Engineer: A loop proline, ringed by binder side chains, stands out at this site on an arrestin-like N-terminal domain-containing protein from Chloroflexota.

The target is: MAGANIEVTLQGGETIGTVKRFAPGDVVRGEVLAVPDGDLKSRRLVARLQWRTEGRGDIDRKVIEEMVLMEGPMQAGMPYQYSFQFTLPNEPWSYAGHYISIVWEVEAAIDIPFGRDPKGSQSFILSPLAEKADIW

The starting nanobody, numbered sequentially along its chain, is: EVQLVESGGGQVETGGSLRLSCQASGSIDDLRVAAWFRQRPGKEREFVATILIRKNKPTYGSSVKGRFTISRDNAKSTVYLQMNSLKPEDTAVYYCYAITGFGQSWGQGTQVTVSS

In silico complex, binder last:
């Protein structure tokens, strides 16, 4: 089963330390770079706008929107680069709590029927308040 | 935007070797990917070799694996393609390609002709 190097890069936003912040309703734009380790037959490269919980207890994951960036055979070593954009919802806001946090991300993946999907992601902050974002 | 300039193309006999060079306008460490593509007569541009810069990990197209080697020299801001055991089927215009943060760049191309 072939793997892949998958990287997600976000454009724009307000840089706070090492992370980007976007407000509700903003359009998050970026690019996915996927470089397969081996040849892949008739696969989908997708980008997902999603959030997940972190902390104690079960991890919840909510996919808000999925975008198919390309579908078809993928060649080993070929650098596949595609743009995406997602309009951010009003909620939930990013949250860094002692027991549970809400973490937003764009995740890119290649669907693999019989194994673990190669994935890459980039987290960001969704918050209307720029000053509050630095608690992350 | 990074600028890429290829050199080292030319005419060579079957079984011979050539080294292509691709000089980048900035540091190699600013690239995410450097790659070589080629366009054979009457064909679409096709993948030859890629190097993931951070991981220093090369990958090759099946038709060139074992014969071609991609590498880089950060001091000279240059990416190389060492081509050994050349065949007439390798005759093509070879293009350097690089991806940075949100941009990509192509070189102008350099002709490689492999004679029988």

Analyst: That is target Pro79, met by binder Val33, Phe37 and Tyr97. None of these binders has been made or assayed; structures and binding effects alike are predictions.

Engineer: Binder Leu52 in CDR2 rests on target Asn5 and Val35, and Tyr97 in CDR3 on that proline. In what direction, if any, would L52V with Y97M move binding?

Analyst: No direction; predicted binding stays about level, and the start remains the running best. Both replacements keep those contacts, suggesting other hydrophobic side chains can serve, and binder Arg54 gains a salt bridge to target Glu7.

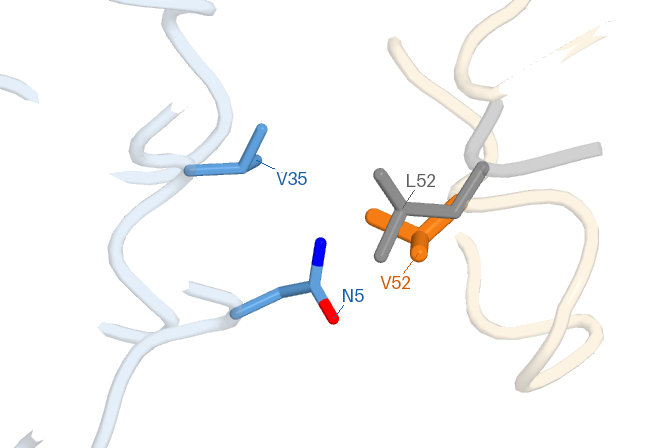
L52V is shown with the old side chain gray, the new one orange, and target Asn5 and Val35 blue. Here and below, any dashes link polar atoms that lie close in one sampled model; the discussion ignores those that don't recur across predictions.

Engineer: Binder Thr59 in CDR2 lies against target Ala76 and Gly77, while Gln104 in CDR3 grazes target Gln81. Would T59W with Q104N hurt the grip?

Analyst: No, it is predicted to improve it, and this becomes the running best. Trp59 covers target Val35, Asp37 and Gly77 and hydrogen-bonds to Asp37, while Asn104 bonds to target Gln81. Either gain may outweigh the packing lost at binder Thr50 and Leu52.

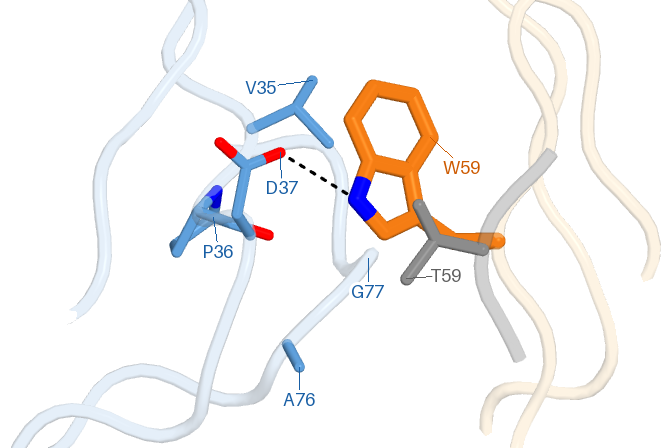
T59W is shown with target Val35, Asp37, Ala76 and Gly77.

Engineer: In CDR2, Thr50 hydrogen-bonds to the target's Gly77 backbone, and Lys55 to target Asn5. Tell me plainly whether T50V with K55S helps or harms binding.

Analyst: Harms, severely, in the prediction. No reliable bound arrangement emerges. Valine lacks threonine's bonding hydroxyl and serine has less reach than lysine, so either could be responsible.

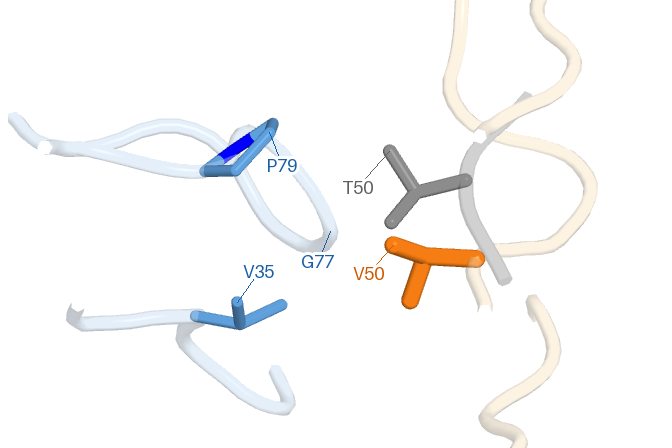
T50V appears beside target Val35, Gly77 and Pro79.

Engineer: Arg32 in CDR1 forms a salt bridge with target Glu7, bonds to Thr9 and touches Leu33. Binder Leu52 meets target Asn5, and Asn104 bonds to target Gln81. Following R32Q, L52V and N104E, how does binding compare with the running best?

Analyst: It is predicted to be comparable, so nothing carries forward. Gln32 hydrogen-bonds to target Glu7 and Thr9, and binder Arg54 takes over the salt bridge. That, with Val52 reaching target Val35, may offset lost bonds to target Asp37 and Gln81.

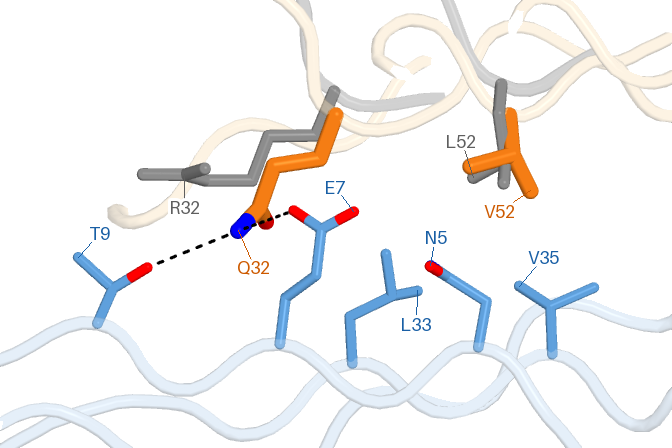
R32Q and L52V are drawn with target Asn5, Glu7, Thr9, Leu33 and Val35.

Engineer: Binder Arg32 therefore still holds target Glu7. Ala35 in CDR1 brushes target Pro79, and Gly101 in CDR3 skims target Thr9, Glu31 and Gln81. Would you keep the R32K, A35F, G101D mutant or drop it?

Analyst: Drop it; predicted binding suffers greatly. The complex is too uncertain to read contacts from. Phenylalanine may crowd the proline, or aspartate may repel target Glu31.

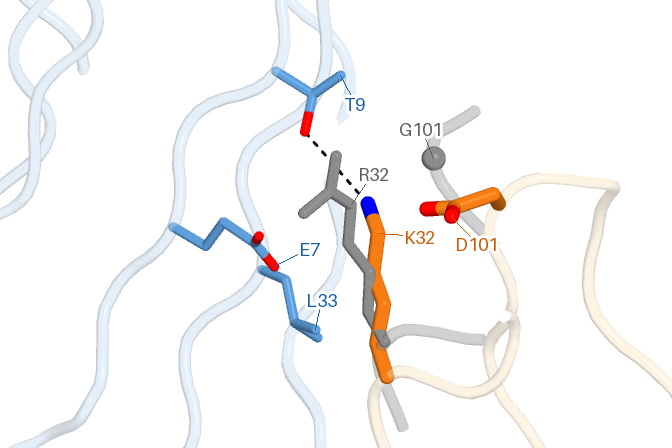
R32K and G101D are shown with target Glu7, Thr9 and Leu33.

Engineer: Unlike Arg32, binder Ala34 and Arg54 have no steady target partner. Which way, if any, would R32K, A34T and R54S move binding?

Analyst: Upward, by prediction, making this the running best. Lys32 keeps only target Leu33 here, but Ser54 hydrogen-bonds to target Glu7, and binder Ile99 adds target Leu33 and Pro79. These gains may outweigh losses at binder Trp59 and Phe102, though no single mutation can be credited.

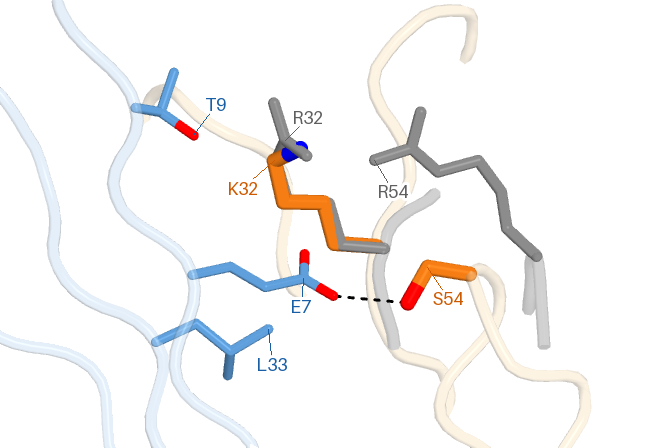
R32K and R54S appear with target Glu7, Thr9 and Leu33.

Engineer: Binder Leu52 touches target Asn5, and Thr100 in CDR3 bonds through its backbone to target Gln81. Would L52T with T100N hurt the grip?

Analyst: Yes, modelled binding weakens sharply. Asn100 keeps the backbone bond, but Thr52 loses steady contact and binder Ser54 releases target Glu7. A small polar residue at 52 may support CDR2 poorly.

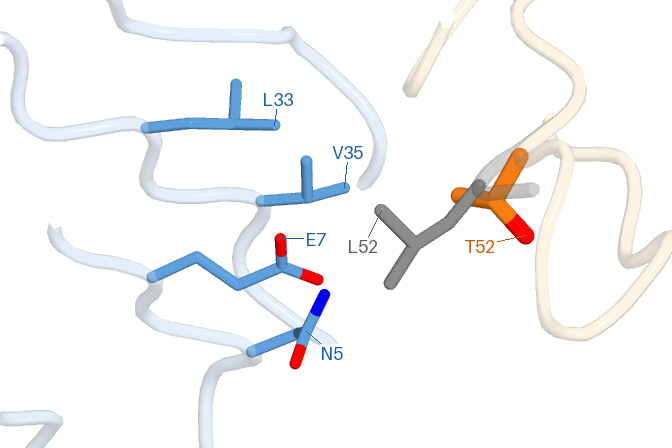
L52T is drawn with target Asn5, Glu7, Leu33 and Val35.

Engineer: Binder Trp59 spans target Asn5, Val35, Asp37 and Gly77, while Ile99 in CDR3 covers target Leu33, Pro79 and Gln81. Plainly, does W59T with I99V help or harm?

Analyst: Harms, the prediction says. Thr59 falls back to target Ala76 and Gly77, Val99 loses target Pro79, and binder Lys55 leaves target Asn5. The smaller side chains probably cover too little surface.

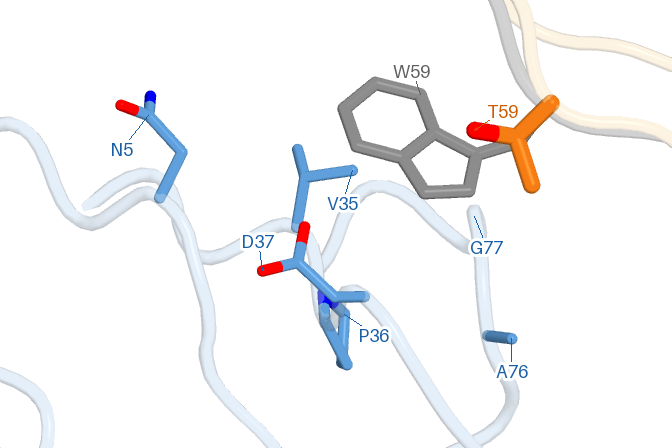
W59T is shown with target Asn5, Val35, Asp37, Ala76 and Gly77.

Engineer: Pro58 in CDR2 makes no lasting contact, and Phe102 in CDR3 leans on target Gln11. After P58I and F102Y, how does the mutant compare with the running best?

Analyst: It is predicted to bind better and takes its place. Ile58 has no steady partner either, and Tyr102 still meets target Gln11, so their contacts don't explain the gain. Binder Lys57 adds a hydrogen bond to target Asn5, perhaps because removing proline relaxes the neighbouring backbone.

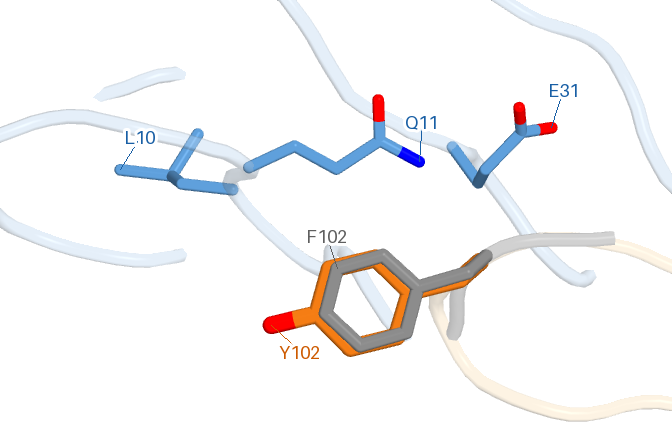
F102Y appears beside target Leu10, Gln11 and Glu31.

Engineer: Binder Trp59 now covers target Val35, Asp37 and Gly77, and Tyr97 sits on target Pro79. Would you keep or drop W59K with Y97I?

Analyst: Drop it; computed binding falls steeply. Lys59 bonds to the target's Asp37 backbone but loses Val35, and Ile97 leaves the proline. A flexible charged chain probably cannot replace tryptophan's broad face, though Y97I may contribute.

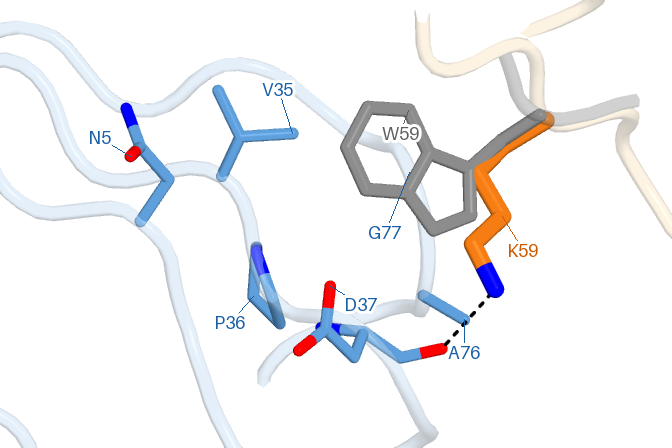
W59K is drawn with target Val35, Asp37 and Gly77.

Engineer: With binder Tyr97 on target Pro79 and Tyr102 on target Gln11, in what direction would Y97K with Y102N move binding?

Analyst: It is expected to stay about put, and the running best stands. Lys97 only grazes target Pro79, and Asn102 target Gln11 and Glu31, which suggests neither ring is essential.

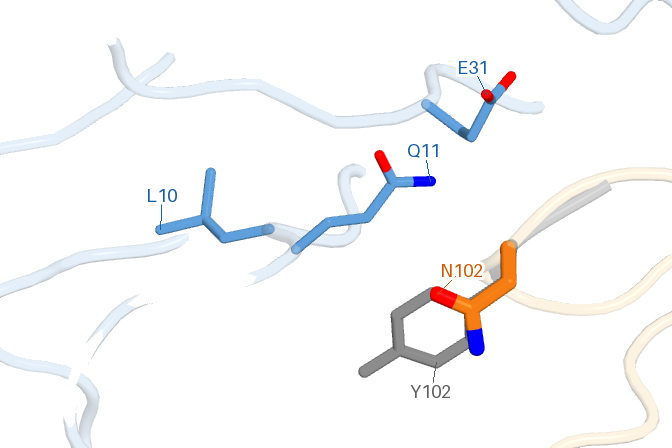
Y102N is shown with target Leu10, Gln11 and Glu31.

Engineer: Binder Leu52 meets target Asn5, and Gly103 in CDR3 just reaches target Gln81. Would L52I with G103D hurt the grip?

Analyst: Yes, predicted binding is much weaker. Ile52 adds target Val35 and Asp103 still only brushes target Gln81, but binder Ser54 and Gly101 lose hydrogen bonds to target Glu7 and Gln11, respectively. Branching near the backbone at 52, or losing glycine's flexibility, may shift the loops.

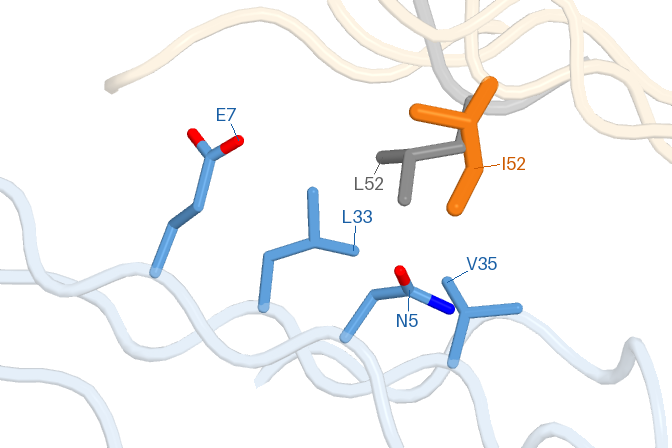
L52I appears with target Asn5, Glu7, Leu33 and Val35.

Engineer: Binder Ser54 bonds to target Glu7, Ile99 covers target Leu33, Pro79 and Gln81, and Tyr102 meets target Gln11. Tell me plainly whether S54D, I99W and Y102Q help or harm.

Analyst: They harm predicted binding greatly. Trp99 bonds to target Glu31 but loses Pro79, Gln102 makes a backbone bond to target Gln11, and Asp54 disengages. Binder Lys57 and Thr100 also lose hydrogen bonds. Aspartate plausibly repels target Glu7, and tryptophan may displace its neighbours.

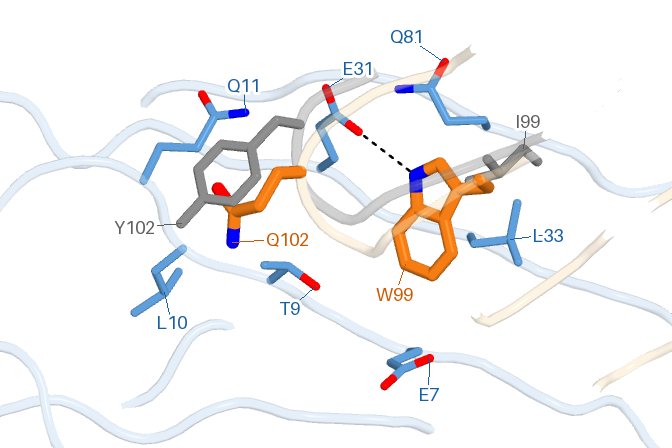
I99W and Y102Q are drawn with target Glu7, Gln11, Glu31, Leu33 and Gln81.

Engineer: Binder Leu52 touches target Asn5, and Asn104 bonds to target Gln81. Following L52F and N104Y, how does binding compare with the running best?

Analyst: It is modelled as worse. Phe52 spreads over target Asn5, Glu7, Leu33 and Val35, but Tyr104 gives up the hydrogen bond. That loss, or crowding by the rings, may outweigh the extra contact.

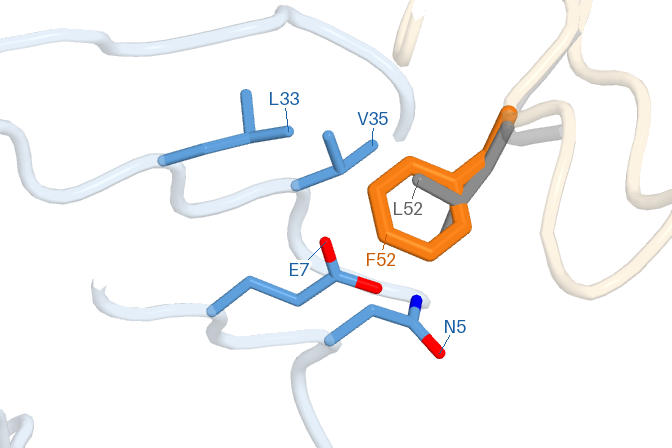
L52F is shown among target Asn5, Glu7, Leu33 and Val35.

Engineer: Binder Lys57 bonds to target Asn5 and forms a salt bridge with Asp37, while binder Gly101 bonds through its backbone to target Gln11. Would you keep or drop K57G with G101Y?

Analyst: Drop it; expected binding suffers. Tyr101 keeps its bond and adds target Thr9 and Leu10, but Gly57 holds nothing, and binder Trp59 and Ile99 lose some packing. The additions probably cannot repay those losses.

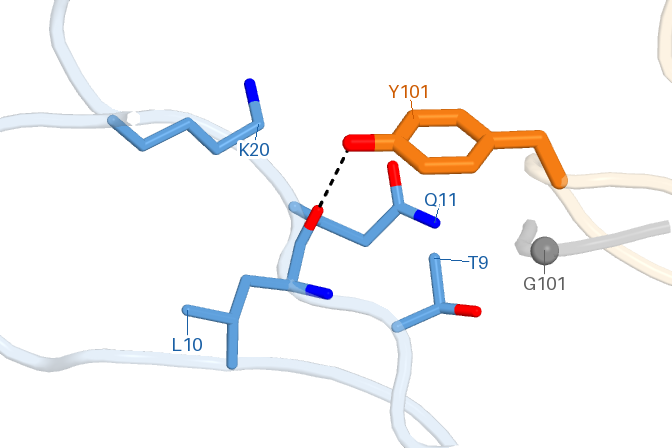
G101Y appears with target Thr9, Leu10 and Gln11.

Engineer: Which design is best overall?

Analyst: The one carrying R32K, A34T, R54S, P58I, T59W, F102Y and Q104N. It is predicted to bind far better than the start, with a confidently modelled interface.

Its sequence is: EVQLVESGGGQVETGGSLRLSCQASGSIDDLKVTAWFRQRPGKEREFVATILISKNKIWYGSSVKGRFTISRDNAKSTVYLQMNSLKPEDTAVYYCYAITGYGNSWGQGTQVTVSS

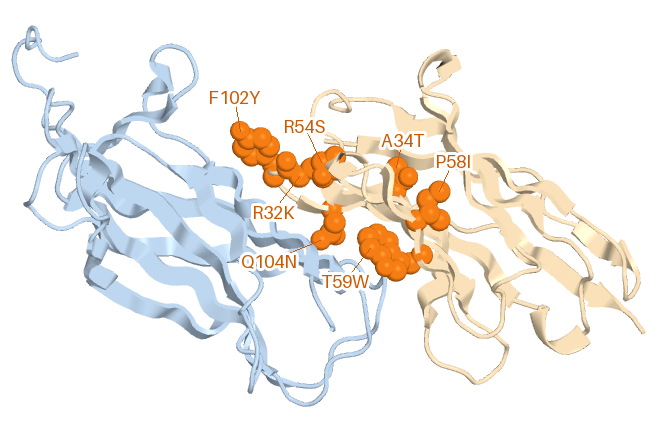
The final complex shows the target in pale blue and the binder in pale orange, with mutated side chains as orange spheres.

Engineer: What does this target want from a binder?

Analyst: The predictions favor hydrophobic cover over target Leu33, Val35 and the loop around Pro79. Binder Val33 and framework Phe37 and Phe47 supply it, along with a broad aromatic at 59 and a medium aliphatic at 99. Binder position 52 suits leucine and tolerates valine, while 97 and 102 appear more forgiving.

They also favor polar partners around that patch. In the final model, binder Lys32 and Lys57 form salt bridges with target Glu7 and Asp37, respectively. Binder Thr50, Ser54 and Asn104 hydrogen-bond to target Gly77, Glu7 and Gln81, and the CDR3 backbone holds target Gln11 and Gln81.

The predictions disfavor aspartate at binder 54, 101 or 103, shrinking Trp59, resizing Ile99, and stripping the polar groups from 50 or 57. Threonine, isoleucine and phenylalanine at 52 also fare poorly. Each warning rests on combined mutations, so blame at any one position remains an inference.